The target is acylphosphatase.

Target sequence: MAVPSVKDSMVRARIVVRGVVQGVFFRASMREEARRLGLSGWVRNLPDGESVEAVVEGEGEAVERLICWALRGPPAARVKELRVELKPYRGEFRGFEIRY

Starting nanobody, numbered sequentially along the chain: QVQLQESGGGLVQAGGSLRLSCAASERIDDSYSMGWFRQGPGKEREFAAAIGGPIVILYYADSVKGRFTISRDNDKNTVYLQMNSLKPDDTAVYYCAAGENPSLLLVAEPSGYDYWGQGTQVTVSS

Folding the sequences together gives this model.
């Protein structure tokens, strides 16, 4: 069974954004954007001081839009690298929340 | 017209490491996504990793997370796949691919790529 297209099905992705992304409202902005897109999951700061990690689930097209948003982030963010790990959908989450 | 040539495959024991290289015949720049796909015995070709965009975007299949690292050297027109902690299930022909991919969702799909290498065999023994 081939991995389904992100456009055509429910997908799960782990996203790590590195750069000037902590202390710039990145998590709050991502929560707002994810909720607008109908996505579920969570977002948190990583202990390295320079990364934000999210796990997101939903329609493939909506996940793509969140990733496109995350490449720029909120106005004060300076994204240097974005890593995406594609995972099978699990239906694990009911909303989108900030984790600590 | 871009021609791609993989190298660096071979036989390695489980737990070992290999680095694959993919040299492009033309300048590859930020407008290209470069990917690695693999096809194991009796299996369909599957996505492993990709790199794209002017901001470095790294994509990995779940099966290789934490073990494989994709990178790009634009001055050498070369993309690399560093493979660590290799397992017998990683045995496959590894294909390099390139495309001017307009959709982030297509980066993990073979249909998102216009140019393909011939493949290099990686064999991981127990």

All structures and binding outcomes here were predicted by computer, and none was measured in an experiment.

The first candidate carried I57T in CDR2, and the modelled interaction got stronger. Isoleucine had rested against L71 on a target helix, whereas threonine rested against L82 on a target strand. The smaller side chain may have fitted better where CDR2 hydrogen-bonded to that strand. T57 was carried forward.

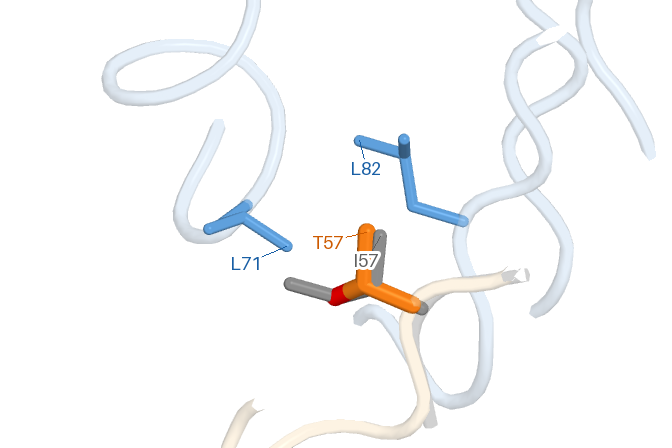
I57T near the target's L71 and L82, with the old side chain in gray, the new one in orange and target residues in blue. These views use one predicted model apiece and draw its polar contacts as dashes; the description keeps to bonds found in a majority of the models.

Next came I55V in CDR2, which was expected to be a weaker binder than the best design so far. Valine kept the contact with the target's L71 and added V79, but the binder's framework residue F47 lost the target's L86. Shortening the side chain may have shifted how the nanobody sat. I55 stayed.

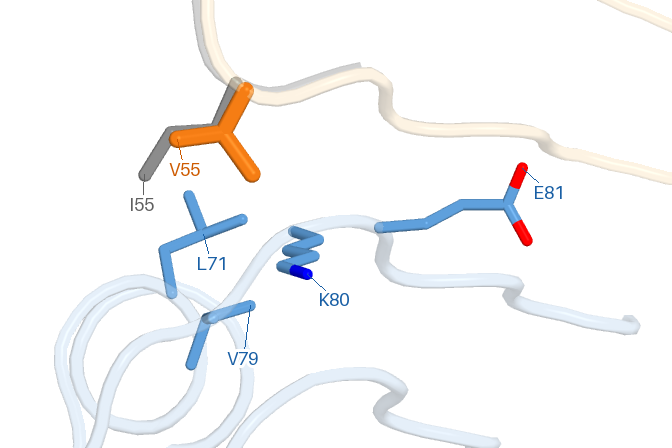
I55V with the target's L71, V79, K80 and E81.

With V56P in CDR2 and G99S in CDR3, the modelled interaction became much stronger. Proline gave up valine's contact with the target's E81 but kept the backbone hydrogen bond to L82, while position 99 had no lasting target contact before or after. The binder's I55 gained the target's K80, and its L105 gained a backbone hydrogen bond to the target's E64. Both replacements restrict backbone motion and may have steadied their loops, though their effects could not be separated. Both were kept.

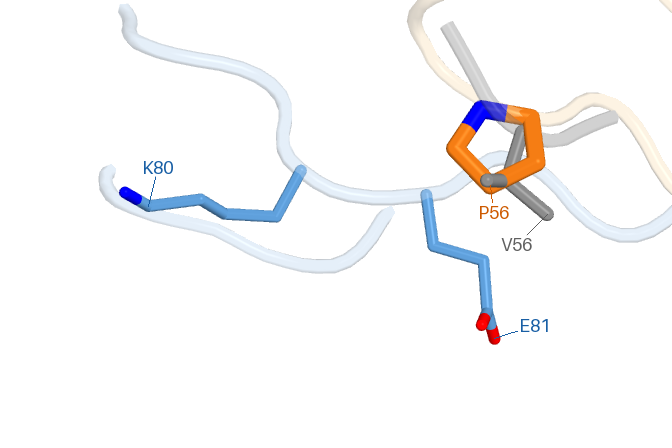
V56P beside the target's K80 and E81.

A candidate combining I55L with L104W in CDR3 was expected to be a much weaker binder. Leucine at 55 touched the same target residues as isoleucine. At 104, leucine had lain against E64, I67 and C68 of the target's helix; tryptophan lost C68 and reached V63, V84 and L86. The broader contact did not pay off, perhaps because the ring was awkward to accommodate, though I55L may also have contributed. Neither was retained.

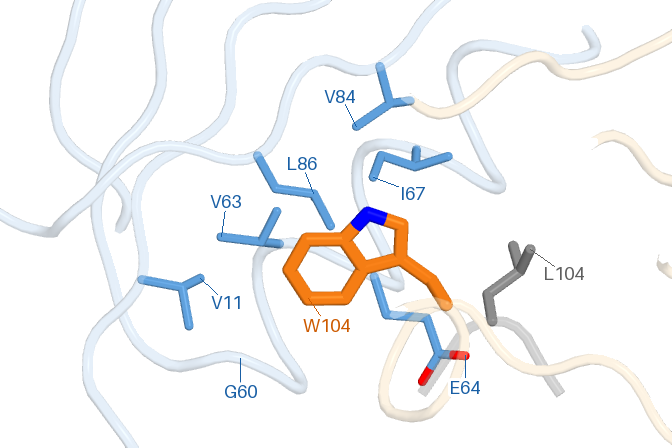
L104W among the target's V63, E64, I67, V84 and L86.

Pairing T57D with L106I in CDR3 weakened the modelled interaction sharply, leaving no reliable bound arrangement. T57 had sat against the target's L82, while L106 had only grazed the target's E64. A charge beside a hydrophobic side chain is a plausible culprit, but there were no trustworthy new contacts to check. The pair was dropped.

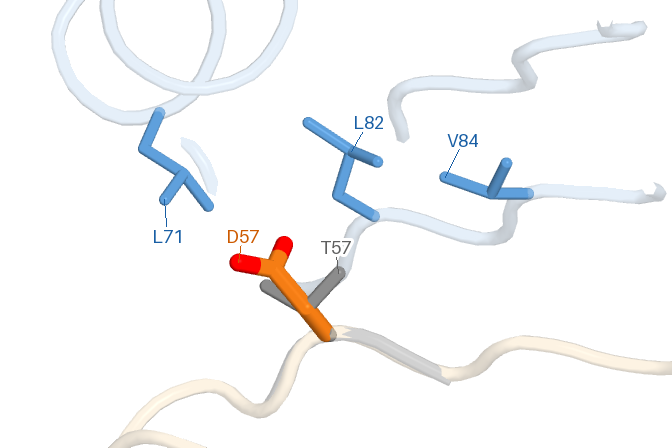
T57D laid onto the earlier design's pose, with the target's L71, L82 and V84.

P56F alone gave a candidate expected to be a far weaker binder, and it could not be placed on the target with confidence. Proline's contribution at the interface had been a backbone hydrogen bond to the target's L82. Phenylalanine may have loosened the loop shape supporting that bond, or been too bulky. P56 remained.

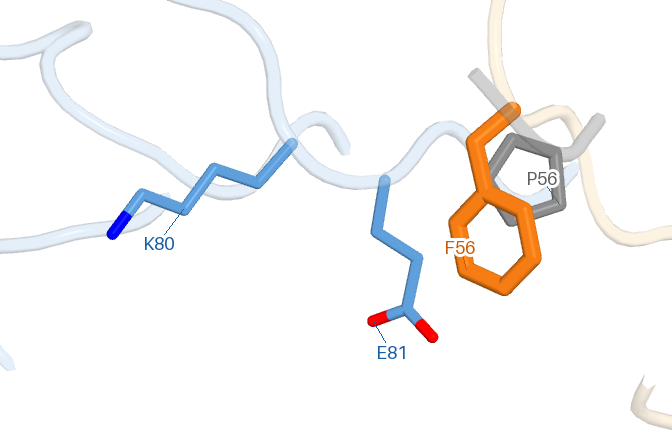
P56F near the target's K80 and E81.

After E100R and L106A, both in CDR3, the modelled interaction was stronger. Neither residue at 100 made a steady target contact, and alanine at 106 brushed the target's E64 just as leucine had. The target's R83 switched partners from the binder's Y60 to L58. These contacts did not explain the gain, which may have come from overall charge or loop shape. This became the best design so far.

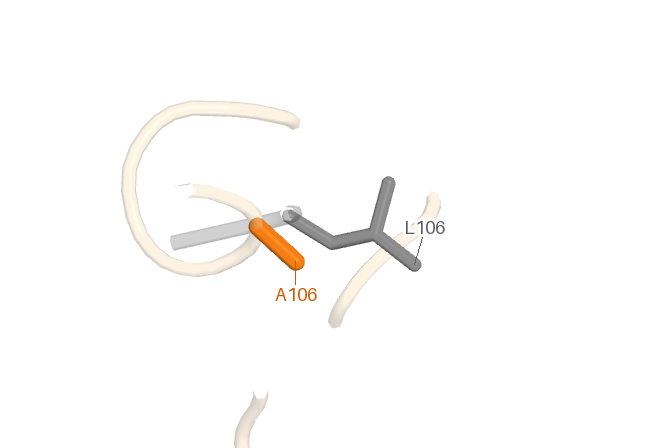
L106A, with no target residue close enough to be drawn.

Replacing L58 with threonine and S103 with glycine (L58T, S103G) left the modelled interaction about the same. In CDR2, T58 lost leucine's packing against the target's E81 and R83 but preserved the backbone hydrogen bonds to L82 and V84. In CDR3, glycine gave up serine's hydrogen bond to the target's E64. The binder's I55, Y60 and L104 picked up the target's E81, R83 and L71 respectively, which may have compensated. The pair was not adopted.

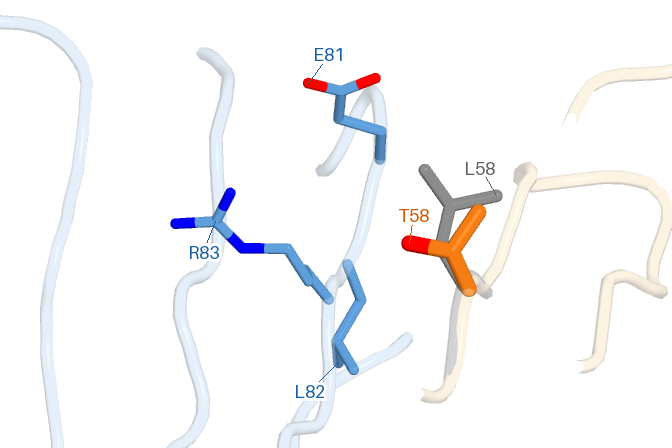
L58T with the target's E81, L82 and R83.

T57D together with S103K was expected to make a much weaker binder, and no dependable complex emerged. The replacements put charges where T57 had touched the target's L82 and S103 had hydrogen-bonded to the target's E64. Lysine could in principle pair with that glutamate, but nothing showed it doing so. The recurrence of this result with D57 cast suspicion on the aspartate without isolating it. Both were discarded.

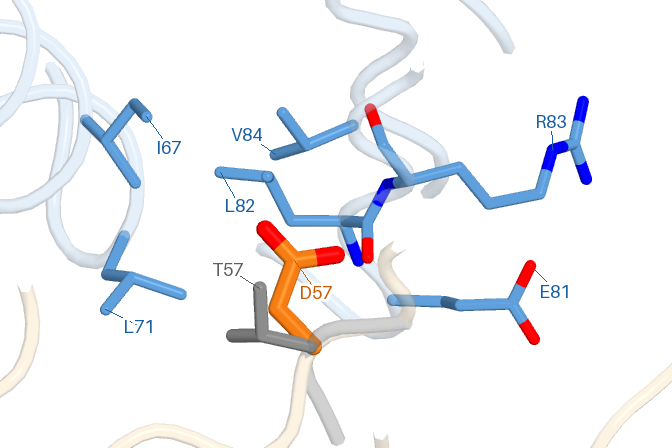
T57D laid onto the earlier design's pose, near the target's I67, L71, L82 and V84.

The modelled interaction also became much weaker with P56W and L104R, again without a credible binding pose. Tryptophan resembled the phenylalanine that had already fared badly at 56, and arginine brought a charge to where leucine had covered the target's I67 and C68. Either could have been enough, and neither was kept.

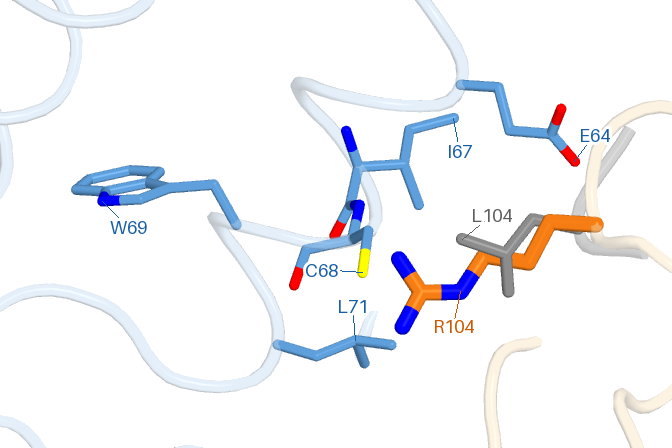
L104R laid onto the earlier design's pose, near the target's E64, I67, C68 and L71.

The candidate with D30N in CDR1 and S103G was expected to be a stronger binder. Position 30 stayed out of steady contact with the target. Glycine again lost the hydrogen bond to the target's E64, and the binder's L104 again reached the target's L71, while its E109 lost a hydrogen bond to the target's S5. Glycine may have let CDR3 settle against the helix, but since it had brought no gain alongside L58T, the credit belonged to the pair. Both went forward.

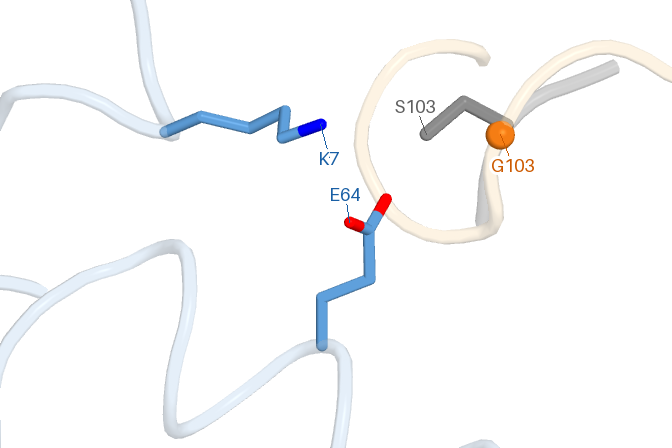
S103G beside the target's K7 and E64.

Y59N in CDR2 with E109I in CDR3 made the modelled interaction much weaker. Asparagine still touched the target's V84, but the binder's neighbouring Y60 lost its backbone hydrogen bond to that residue, and T57 and F47 lost their target contacts. E109 had lain against the target's S5 and V6 and hydrogen-bonded to the V6 backbone; isoleucine, whose side chain cannot make that bond, only skimmed V3 and V6. A new salt bridge from the binder's K65 to the target's E85 evidently did not offset these losses. Y59 and E109 stayed.

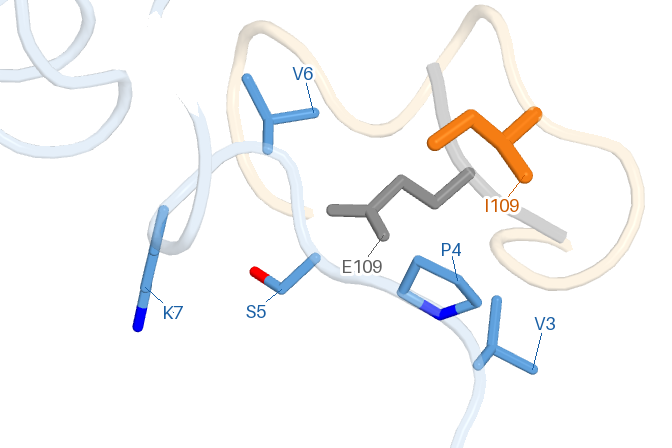
E109I near the target's V3, S5 and V6.

L104W, this time alone, was expected to give a weaker binder. Tryptophan kept the backbone hydrogen bond to the target's E64 and the packing against E64, I67 and L71, but lost C68. Next door, the binder's L105 lost the target's V63, suggesting that the large ring disturbed the loop's fit against the helix. Leucine was retained.

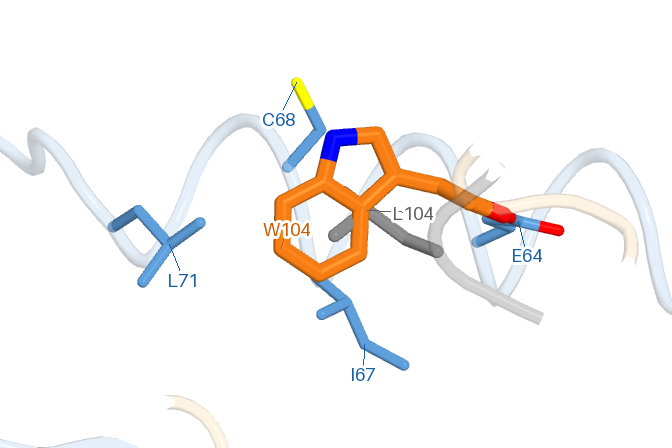
L104W against the target's E64, I67, C68 and L71.

Combining I55V and L58T weakened the modelled interaction. V55 added the target's E81 to its contacts with L71 and V79, while T58 again kept its backbone bonds and lost its side-chain packing. Valine had been unfavorable alone, which made it the likelier cause. The best design so far was unchanged.

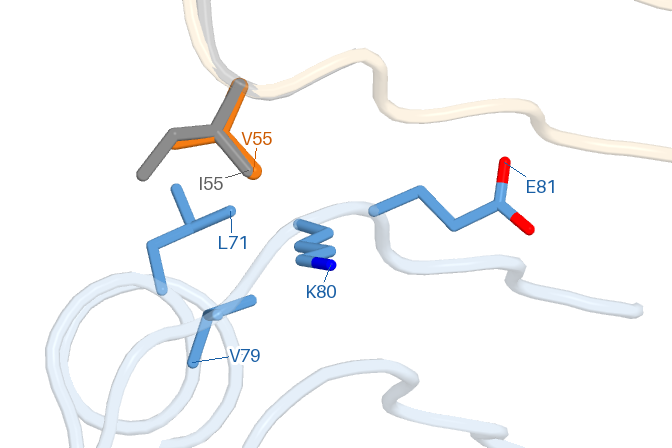
I55V near the target's L71, V79, K80 and E81.

For L58T with A108I in CDR3, the modelled interaction was essentially unchanged. T58 behaved as before, with the binder's I55 and Y60 taking over the target's E81 and R83. Alanine at 108 had scarcely reached the target's L86, whereas isoleucine packed against both V6 and L86. The extra hydrophobic contact brought no net gain in this pairing, and neither replacement was kept.

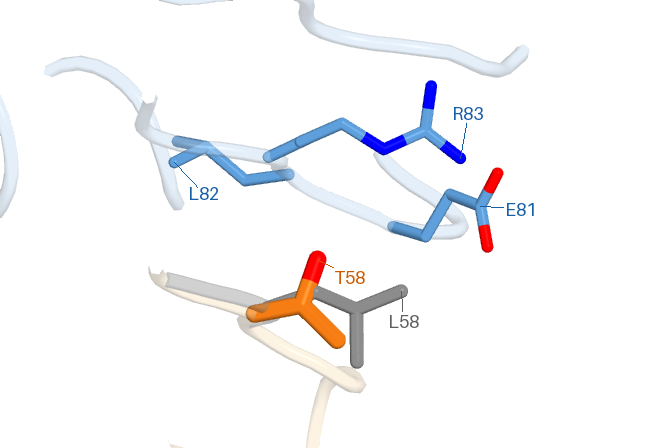
L58T beside the target's E81, L82 and R83.

P56Y plus L104I was expected to produce a far weaker binder. Tyrosine kept the backbone bond to the target's L82 and added contact with E81, while isoleucine held on to the target's E64 and I67 but lost C68 and L71. Every aromatic residue tried at 56 had accompanied a large drop, pointing to the loss of proline, although L104I could have shared the blame. Both were rejected.

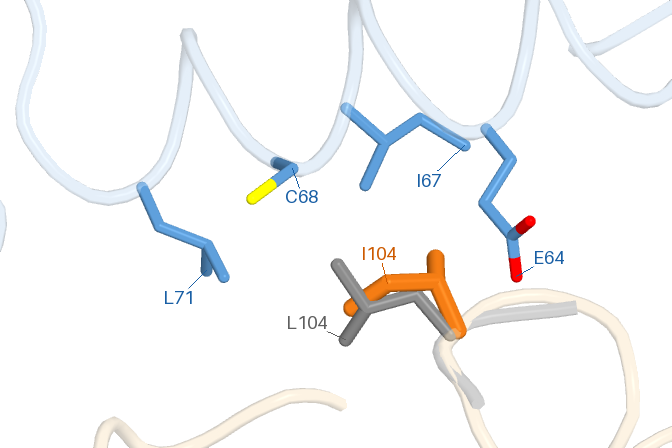
L104I with the target's E64, I67, C68 and L71.

With L58Y and L104A, the candidate was expected to bind about as well as the best design so far. Tyrosine reproduced leucine's contacts along the target's strand. Alanine kept the backbone bond to the target's E64 but packed only against I67, and the binder's E109 regained its hydrogen bond to the target's S5. Unless tyrosine masked a loss, position 104 tolerated shrinking better than added bulk. The pair was not carried forward.

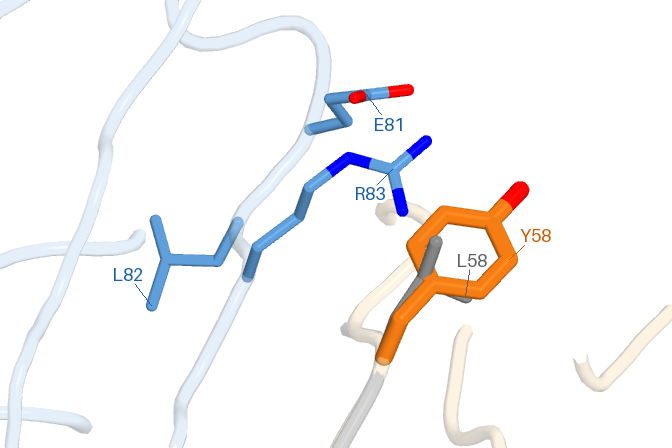
L58Y against the target's E81, L82 and R83.

T57Y and Y59W made the modelled interaction much weaker. Y57 touched the target's L71 as well as L82, and W59 reached the target's I67 and L86 as well as V84. Meanwhile, the binder's I55 lost the target's L71, and its L105 lost the target's V63. The larger rings probably crowded the space between helix and strand, displacing their neighbours. Neither was adopted.

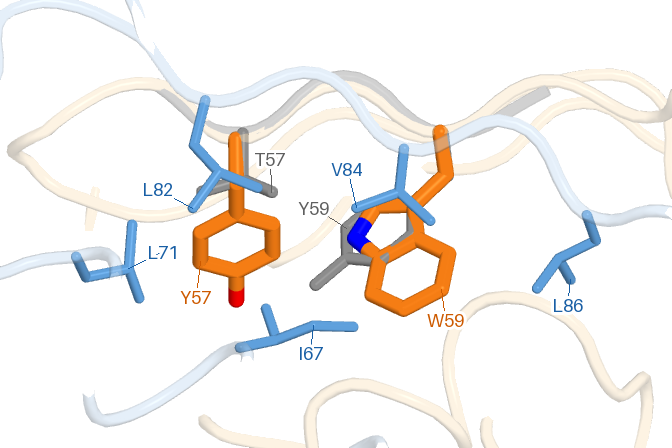
Y59W and T57Y with the target's I67, L71, L82, V84 and L86.

The best design overall carried D30N, V56P, I57T, G99S, E100R, S103G and L106A. It had a confidently predicted interface and was expected to be a much stronger binder than the starting nanobody.

Final sequence: QVQLQESGGGLVQAGGSLRLSCAASERIDNSYSMGWFRQGPGKEREFAAAIGGPIPTLYYADSVKGRFTISRDNDKNTVYLQMNSLKPDDTAVYYCAASRNPGLLAVAEPSGYDYWGQGTQVTVSS

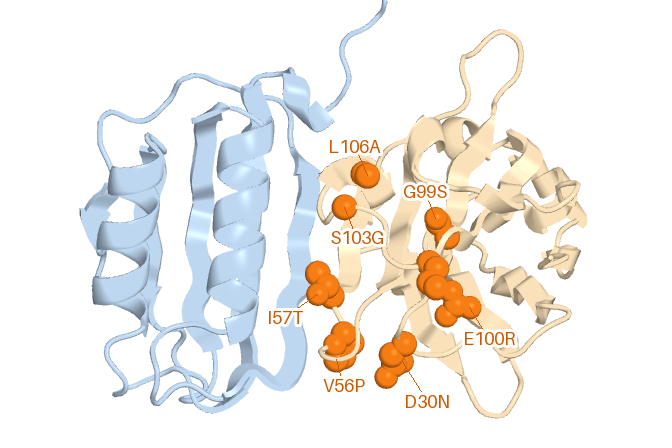
The final complex, with the target in pale blue, the binder in pale orange and side chains that differ from the start as orange spheres.

On this target, the predictions favor a binder that pairs its backbone with the strand containing L82, V84 and L86, using positions 56, 58, 60 and 62. Along that stretch of the binder they favor isoleucine at 55, proline at 56, a small uncharged threonine at 57 and tyrosine at 59, while 58 appears to accept leucine, threonine or tyrosine. The binder's framework adds F47 against the target's L86 and a salt bridge from D62 to the target's K87.

Against the target's helix, the predictions favor moderately sized hydrophobic side chains: leucines at binder positions 104 and 105, both with backbone hydrogen bonds to the target's E64, though alanine at 104 was tolerated in one pairing. They also support keeping the binder's E109 hydrogen-bonded to the backbone of the target's V6. The clearest things to avoid are valine at 55, aromatics at 56 and tryptophan at 104. Aspartate at 57, larger rings at 57 and 59, and the loss of Y59 or E109 are also suspect, but were only tried in pairs. Touching more of the target was no guarantee of stronger predicted binding, and several retained replacements hardly touched it at all.